The target was the MSP domain of human vesicle-associated membrane protein-associated protein A.

Target sequence: ILVLDPPTDLKFKGPFTDVVTTNLKLRNPSDRKVCFKVKTTAPRRYCVRPNSGIIDPGSTVTVSVMLQPFDYDPNEKSKHKFMVQTIFAPPNTSDMEAVWKEAKPDELMDSKLRCVFE

Starting minibinder: GLEEDRKILKYFLSLLEKALKENFSDEEIEEIVEEAREFLSDFYLRNYGIDYFPAPTGDPEEDAKEAIEEIKEVLKSQ

Folding the sequences together gives this model.
Amino acid sequence: ILVLDPPTDLKFKGPFTDVVTTNLKLRNPSDRKVCFKVKTTAPRRYCVRPNSGIIDPGSTVTVSVMLQPFDYDPNEKSKHKFMVQTIFAPPNTSDMEAVWKEAKPDELMDSKLRCVFE
Amino acid sequence: GLEEDRKILKYFLSLLEKALKENFSDEEIEEIVEEAREFLSDFYLRNYGIDYFPAPTGDPEEDAKEAIEEIKEVLKSQ
Repeated sequence: ILVLDPPTDLKFKGPFTDVVTTNLKLRNPSDRKVCFKVKTTAPRRYCVRPNSGIIDPGSTVTVSVMLQPFDYDPNEKSKHKFMVQTIFAPPNTSDMEAVWKEAKPDELMDSKLRCVFE
Repeated sequence: GLEEDRKILKYFLSLLEKALKENFSDEEIEEIVEEAREFLSDFYLRNYGIDYFPAPTGDPEEDAKEAIEEIKEVLKSQ
């Protein structure tokens, strides 16, 4: 549903002795509001702001992904992944939790990104 | 609160370890893993501000081992 920039890889440039931030832009090219959630395989390693929200038609939201300091091993590839889960929202949505709770599996779209440490 | 979360995590840890030790069926292991991961998802969202999804392996025993390690890491950090 959303156009992601970057589309597939979240790149974090070292050194990893302090917080490293990268941005993920979510563009809604549709004429409908889109609800999104950000998920990760490694929630203790990242702070994500915003972690969820609604994107108006034609609008872009920038998500800050803040990788916490860690003991980097350049010989080991990252297994960390992110997923942006999306659903179209009703025009008059006032309760985003209800939208997610009532969502059917075929209404959900998932965009996955892998984390790359450089 | 925190004490209740720790009790639930310990419950899932014990159940997962039992499932592996007693050679539960793949379906039974998958059900336990799913429940544990749903709790971890809620736990991480409440305490770390971001939702959790595990990388699937396609092997219920490996998924259970991963869940065990994740729970142990959470319990250690508290």

All structures and binding changes described here were computed predictions, not measurements.

## Design 1: Y52N/A55Q

Y52N/A55Q placed two amide side chains in a loop of the starting binder, which had no reliable pose from which to read contacts. In terms of predicted binding, the pair was probably a step backward and was dropped. The mutant could not be placed either, so no contact explained the difference.

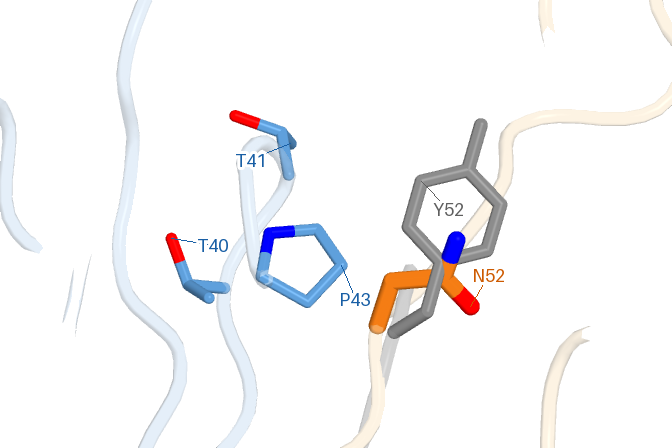
Y52N near target Thr40, Thr41 and Pro43, with the old side chain gray, the new one orange and target residues blue. Throughout, dashed lines are the polar contacts of just the one model drawn; the description keeps to bonds found in a majority of the models.

## Design 2: Y52W/P56E

Y52W/P56E enlarged the ring at position 52 and replaced a loop proline, again with no earlier contacts to go on. Following these mutations, the binder was expected to bind more tightly, and it became the best design so far. Trp52 lay against target Thr41 and Pro43 and hydrogen-bonded to the Thr41 backbone, while Glu56 made no lasting contact. The indole may have anchored the loop, or losing proline may have let it adjust.

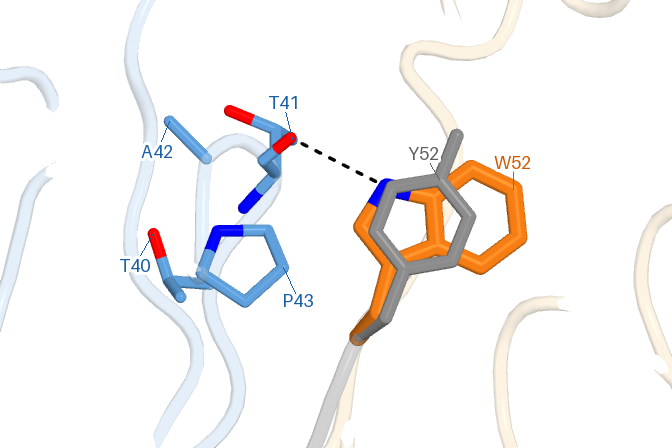
Y52W beside target residues Thr40 through Pro43.

## Design 3: Y44W

Y44W enlarged a residue in the binder's second helix that had rested on target Pro43. Our calculations indicated that it disfavored complex formation, so Tyr44 stayed. The binder lost its defined placement, perhaps because an indole was too bulky here.

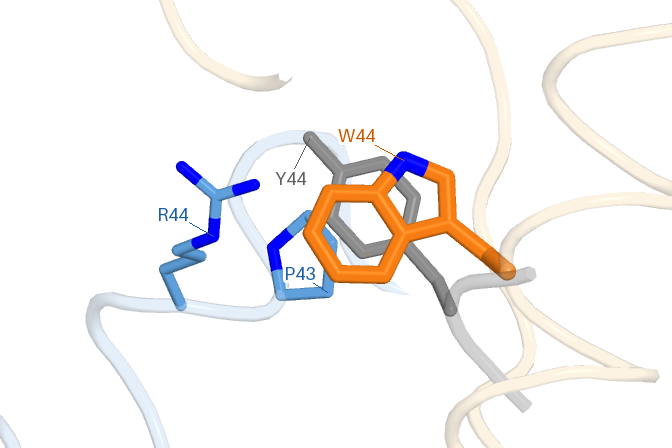
Y44W with target Pro43 and Arg44.

## Design 4: Y44L

Y44L exchanged the same ring on target Pro43 for a smaller, branched side chain. The variant was predicted to bind worse and was set aside. It too lacked a dependable pose, suggesting that the site needed tyrosine's shape or hydroxyl beyond simple hydrophobicity.

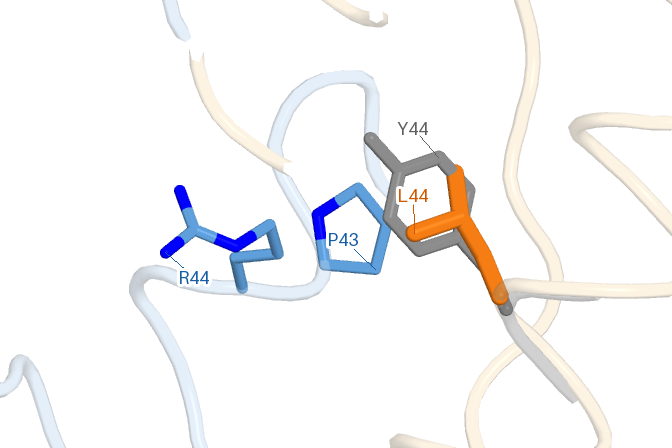
Y44L with target Pro43 and Arg44.

## Design 5: S77D

S77D added a negative charge to the third helix, where Ser77 had grazed target Arg44. Honestly, the modelled mutant looked like a wash, and it was not kept. Asp77 formed a salt bridge with Arg44, and binder Asp51 gained one with target Lys37. These pairs may only have repaid the cost of taking charges out of water.

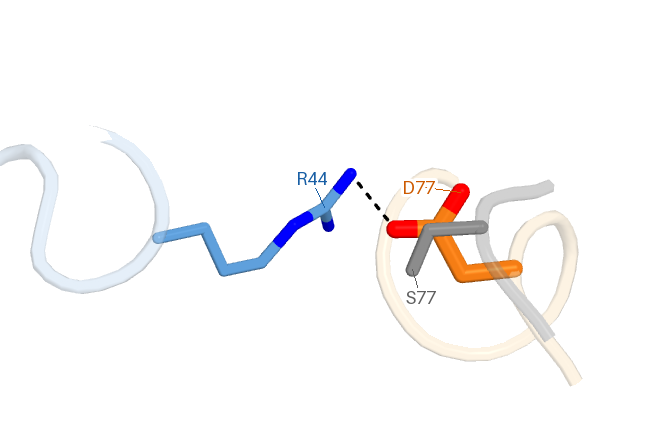
S77D next to target Arg44.

## Design 6: I50Q/W52Y/F53L/V74I

I50Q/W52Y/F53L/V74I changed three loop residues and a valine that skimmed target Arg44. On the target, Ile50 had touched Thr40, Pro43 and Val48, Trp52 had covered Thr41 and Pro43, and Phe53 had nestled against Lys39 through Thr41 and Lys81 through Met83. For predicted binding, the set was neither a gain nor a loss against the best design so far, which stood.

Gln50 added a hydrogen bond to the target's Val38 backbone. Tyr52 lost contact with target Thr41, Leu53 no longer reached target Lys81 or Phe82, and Ile74 remained marginal. The gain may have offset the losses.

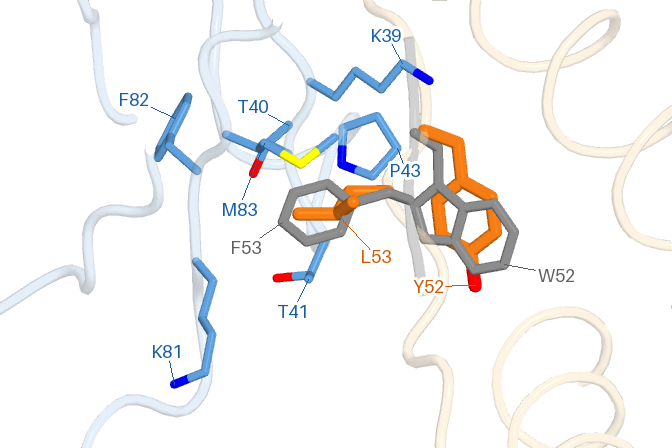
F53L and W52Y among target Lys39 through Thr41, Pro43 and Lys81 through Met83.

## Design 7: W52Y/E73Q

W52Y/E73Q removed the indole bonded to target Thr41 and neutralized the glutamate paired with target Arg44. With both mutations, the binder was expected to bind less tightly, and neither was retained. No trustworthy pose emerged. Tyr52 had been tolerated in design 6, so the lost charge was a plausible cause, although that design also had Gln50 to compensate.

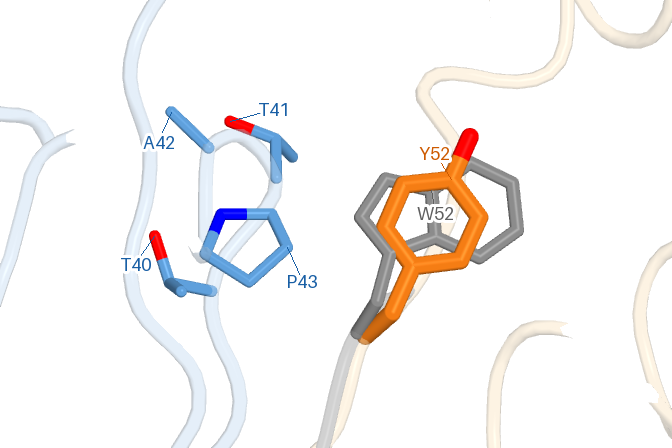
W52Y beside target residues Thr40 through Pro43.

## Design 8: I50S/S77E

I50S/S77E shrank the residue lying on target Thr40, Pro43 and Val48 and put an acid where serine had brushed target Arg44. The calculations indicated that the pair disfavored complex formation, and it was discarded. The binder's position became uncertain. Ser50 may have been too short to cover its patch, though Glu77 could also have contributed.

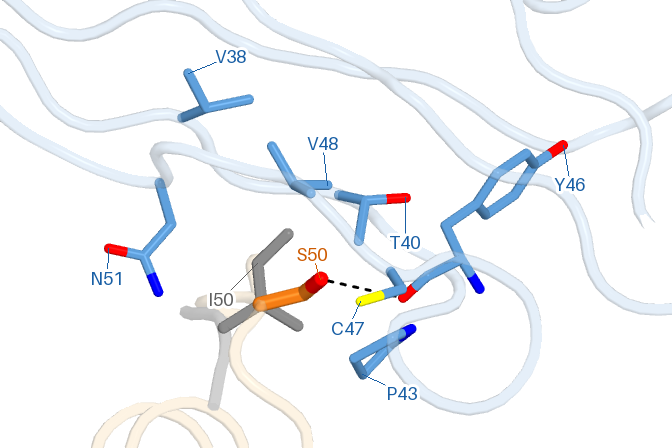
I50S near target Val38, Thr40, Pro43 and Val48.

## Design 9: I50Q/A55D/D59N/E73D

I50Q/A55D/D59N/E73D revisited the isoleucine on target Thr40, Pro43 and Val48. Ala55 had only just reached target Thr41, Asp59 had lacked a consistent partner, and Glu73 had paired with target Arg44. This variant was predicted to bind far better and became the best design so far.

Gln50 preserved the packing and again hydrogen-bonded to the target's Val38 backbone. Asp55 formed a salt bridge with target Lys81, Asp73 maintained the one with Arg44, and Asn59 stayed unengaged. Adding polar bonds while keeping Trp52 and Phe53 probably helped, but no single mutation could be credited.

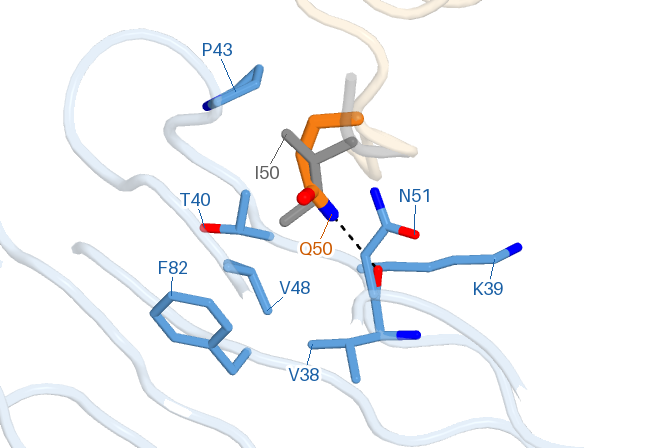
I50Q near target Val38, Thr40, Pro43 and Val48.

## Design 10: Q50K/F53Y/P54D/D73E

Q50K/F53Y/P54D/D73E replaced the amide bonded to target Val38 and added a hydroxyl to the ring against target Phe82. It also removed a proline grazing target Thr41 and lengthened the acid paired with Arg44. Frankly, the mutant looked like a large step backward in the predictions, and it was dropped. No convincing arrangement remained. Lys50 may have been repelled by this basic surface, or Tyr53 may have crowded its site.

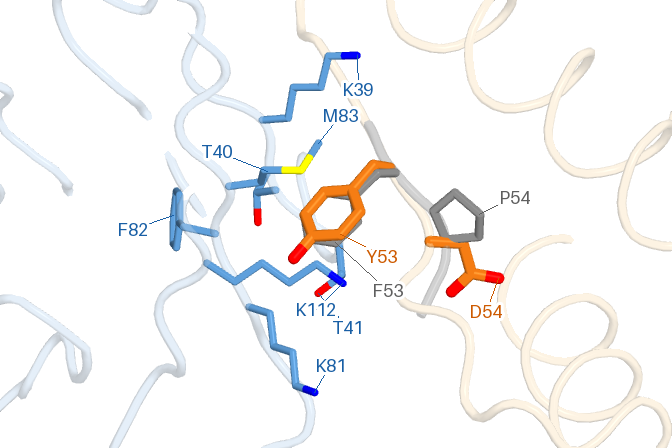
F53Y and P54D with target Lys39 through Thr41, Lys81 through Met83 and Lys112.

## Design 11: Q50K/D51E/D55A/D73E

Q50K/D51E/D55A/D73E altered the partners of target Val38, Lys81 and Arg44, along with Asp51, which had lain against target Lys37 and Lys39 and shared a backbone hydrogen bond with Thr40. In terms of computed binding, this was a major setback, and the best design so far stood. The binder could not be placed reliably. Adding a lysine while removing an acid plausibly made it a poorer match for the target's positive charges.

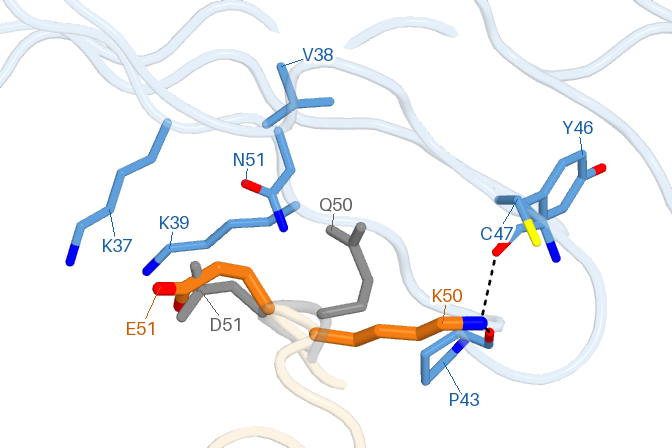
Q50K and D51E near target Lys37, Val38, Lys39 and Pro43.

## Design 12: E28K

E28K reversed a charge in the second helix, at a residue with no persistent target contact. Following this mutation, the binder was expected to bind more tightly, and it was carried forward. Lys28 found no regular partner on the target either, so the contacts did not explain the gain.

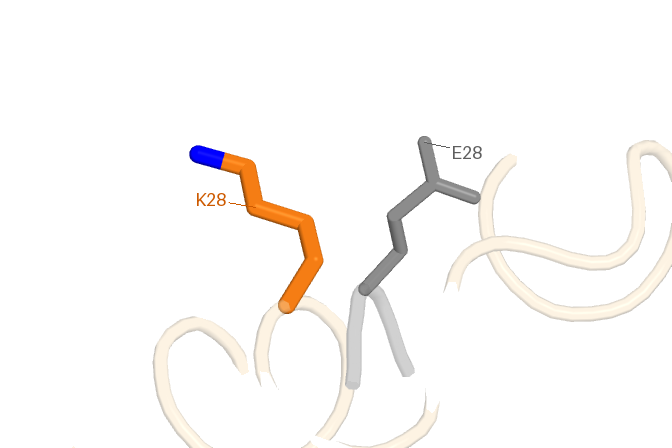
E28K, with no target residue close enough to be drawn.

## Design 13: Y44V/Y48L/F53E/V74K

Y44V/Y48L/F53E/V74K removed two tyrosines that together covered target Pro43 and Arg44, replaced the ring against target Phe82 and Met83 with an acid, and put lysine where valine had skimmed Arg44. Our calculations indicated that the set strongly disfavored complex formation, and it was not adopted. No clear binding mode survived. Lost aromatic packing and poorly placed charges were both plausible causes.

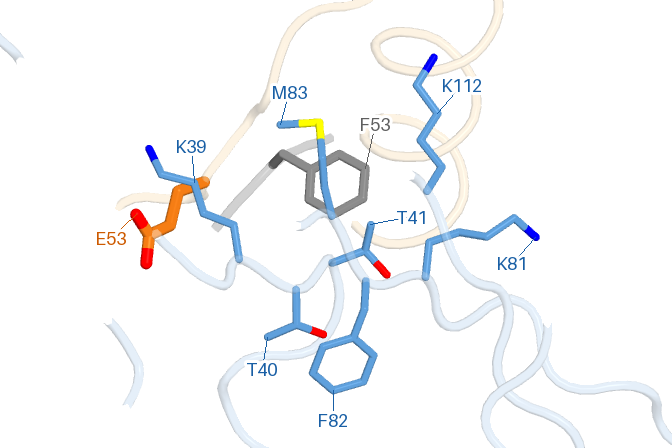
F53E with target Lys39 through Thr41, Lys81 through Met83 and Lys112.

## Design 14: Y48Q/G49L/W52Y/D55W

Y48Q/G49L/W52Y/D55W changed residues that had, respectively, leaned on target Arg44, bonded through the backbone to Asn51, bonded to Thr41 and paired with Lys81. The variant was predicted to bind far worse and was discarded. Its placement was unresolved. Several side-chain contacts were probably lost together, and leucine may have strained a turn that glycine allowed.

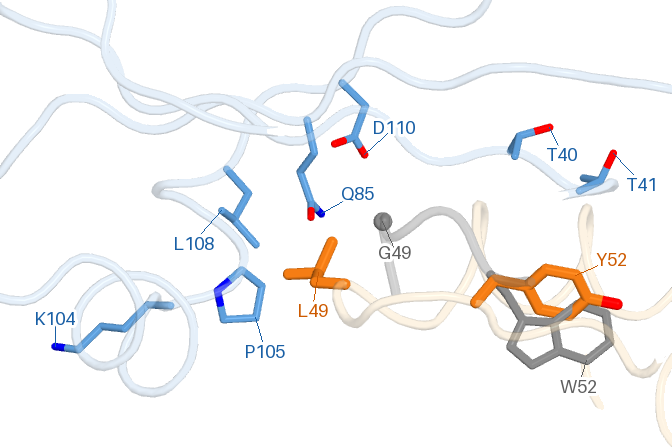
G49L and W52Y, with the old binder laid onto the new pose, near target Thr40, Thr41, Gln85, Pro105 and Leu108.

## What the predictions favored

Design 12 was the best overall, carrying E28K/I50Q/Y52W/A55D/P56E/D59N/E73D. It was predicted to bind far better than the starting binder, with moderate confidence in the modelled interface.

Final sequence: GLEEDRKILKYFLSLLEKALKENFSDEKIEEIVEEAREFLSDFYLRNYGQDWFPDETGNPEEDAKEAIEEIKDVLKSQ

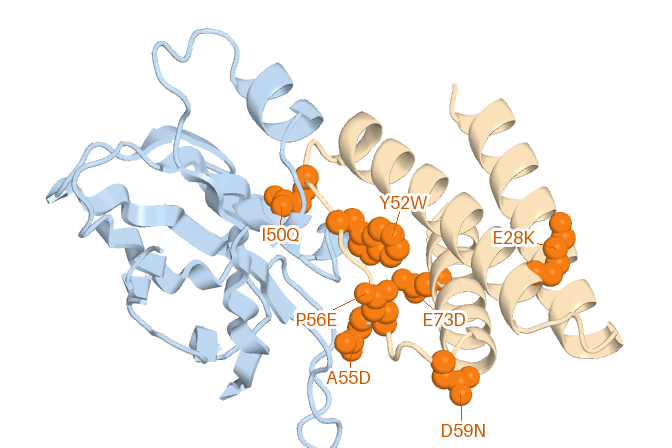
The whole final complex, with the target pale blue, the binder pale orange and side chains that differ from the start as orange spheres.

The predictions favored a binder loop spanning positions 49 to 55, with the backbones of Asp51 and Phe53 hydrogen-bonded to that of target Thr40. The best loop combined glycine at 49, a long neutral amide at 50, tryptophan at 52, phenylalanine at 53 and an acid at 55 facing target Lys81. From the helices, Tyr44 and Tyr48 supplied rings for the target's Pro43 and Arg44 patch, while an acid at 73 and the hydroxyl-bearing Ser77 engaged that arginine.

The predictions argued most directly against tryptophan or leucine at 44, and showed no benefit from aspartate at 77. With less certainty, because the mutations came in groups, they favored avoiding serine or lysine at 50, bulk at 49, tyrosine or glutamate at 53, and loss of the acids at 55 and 73.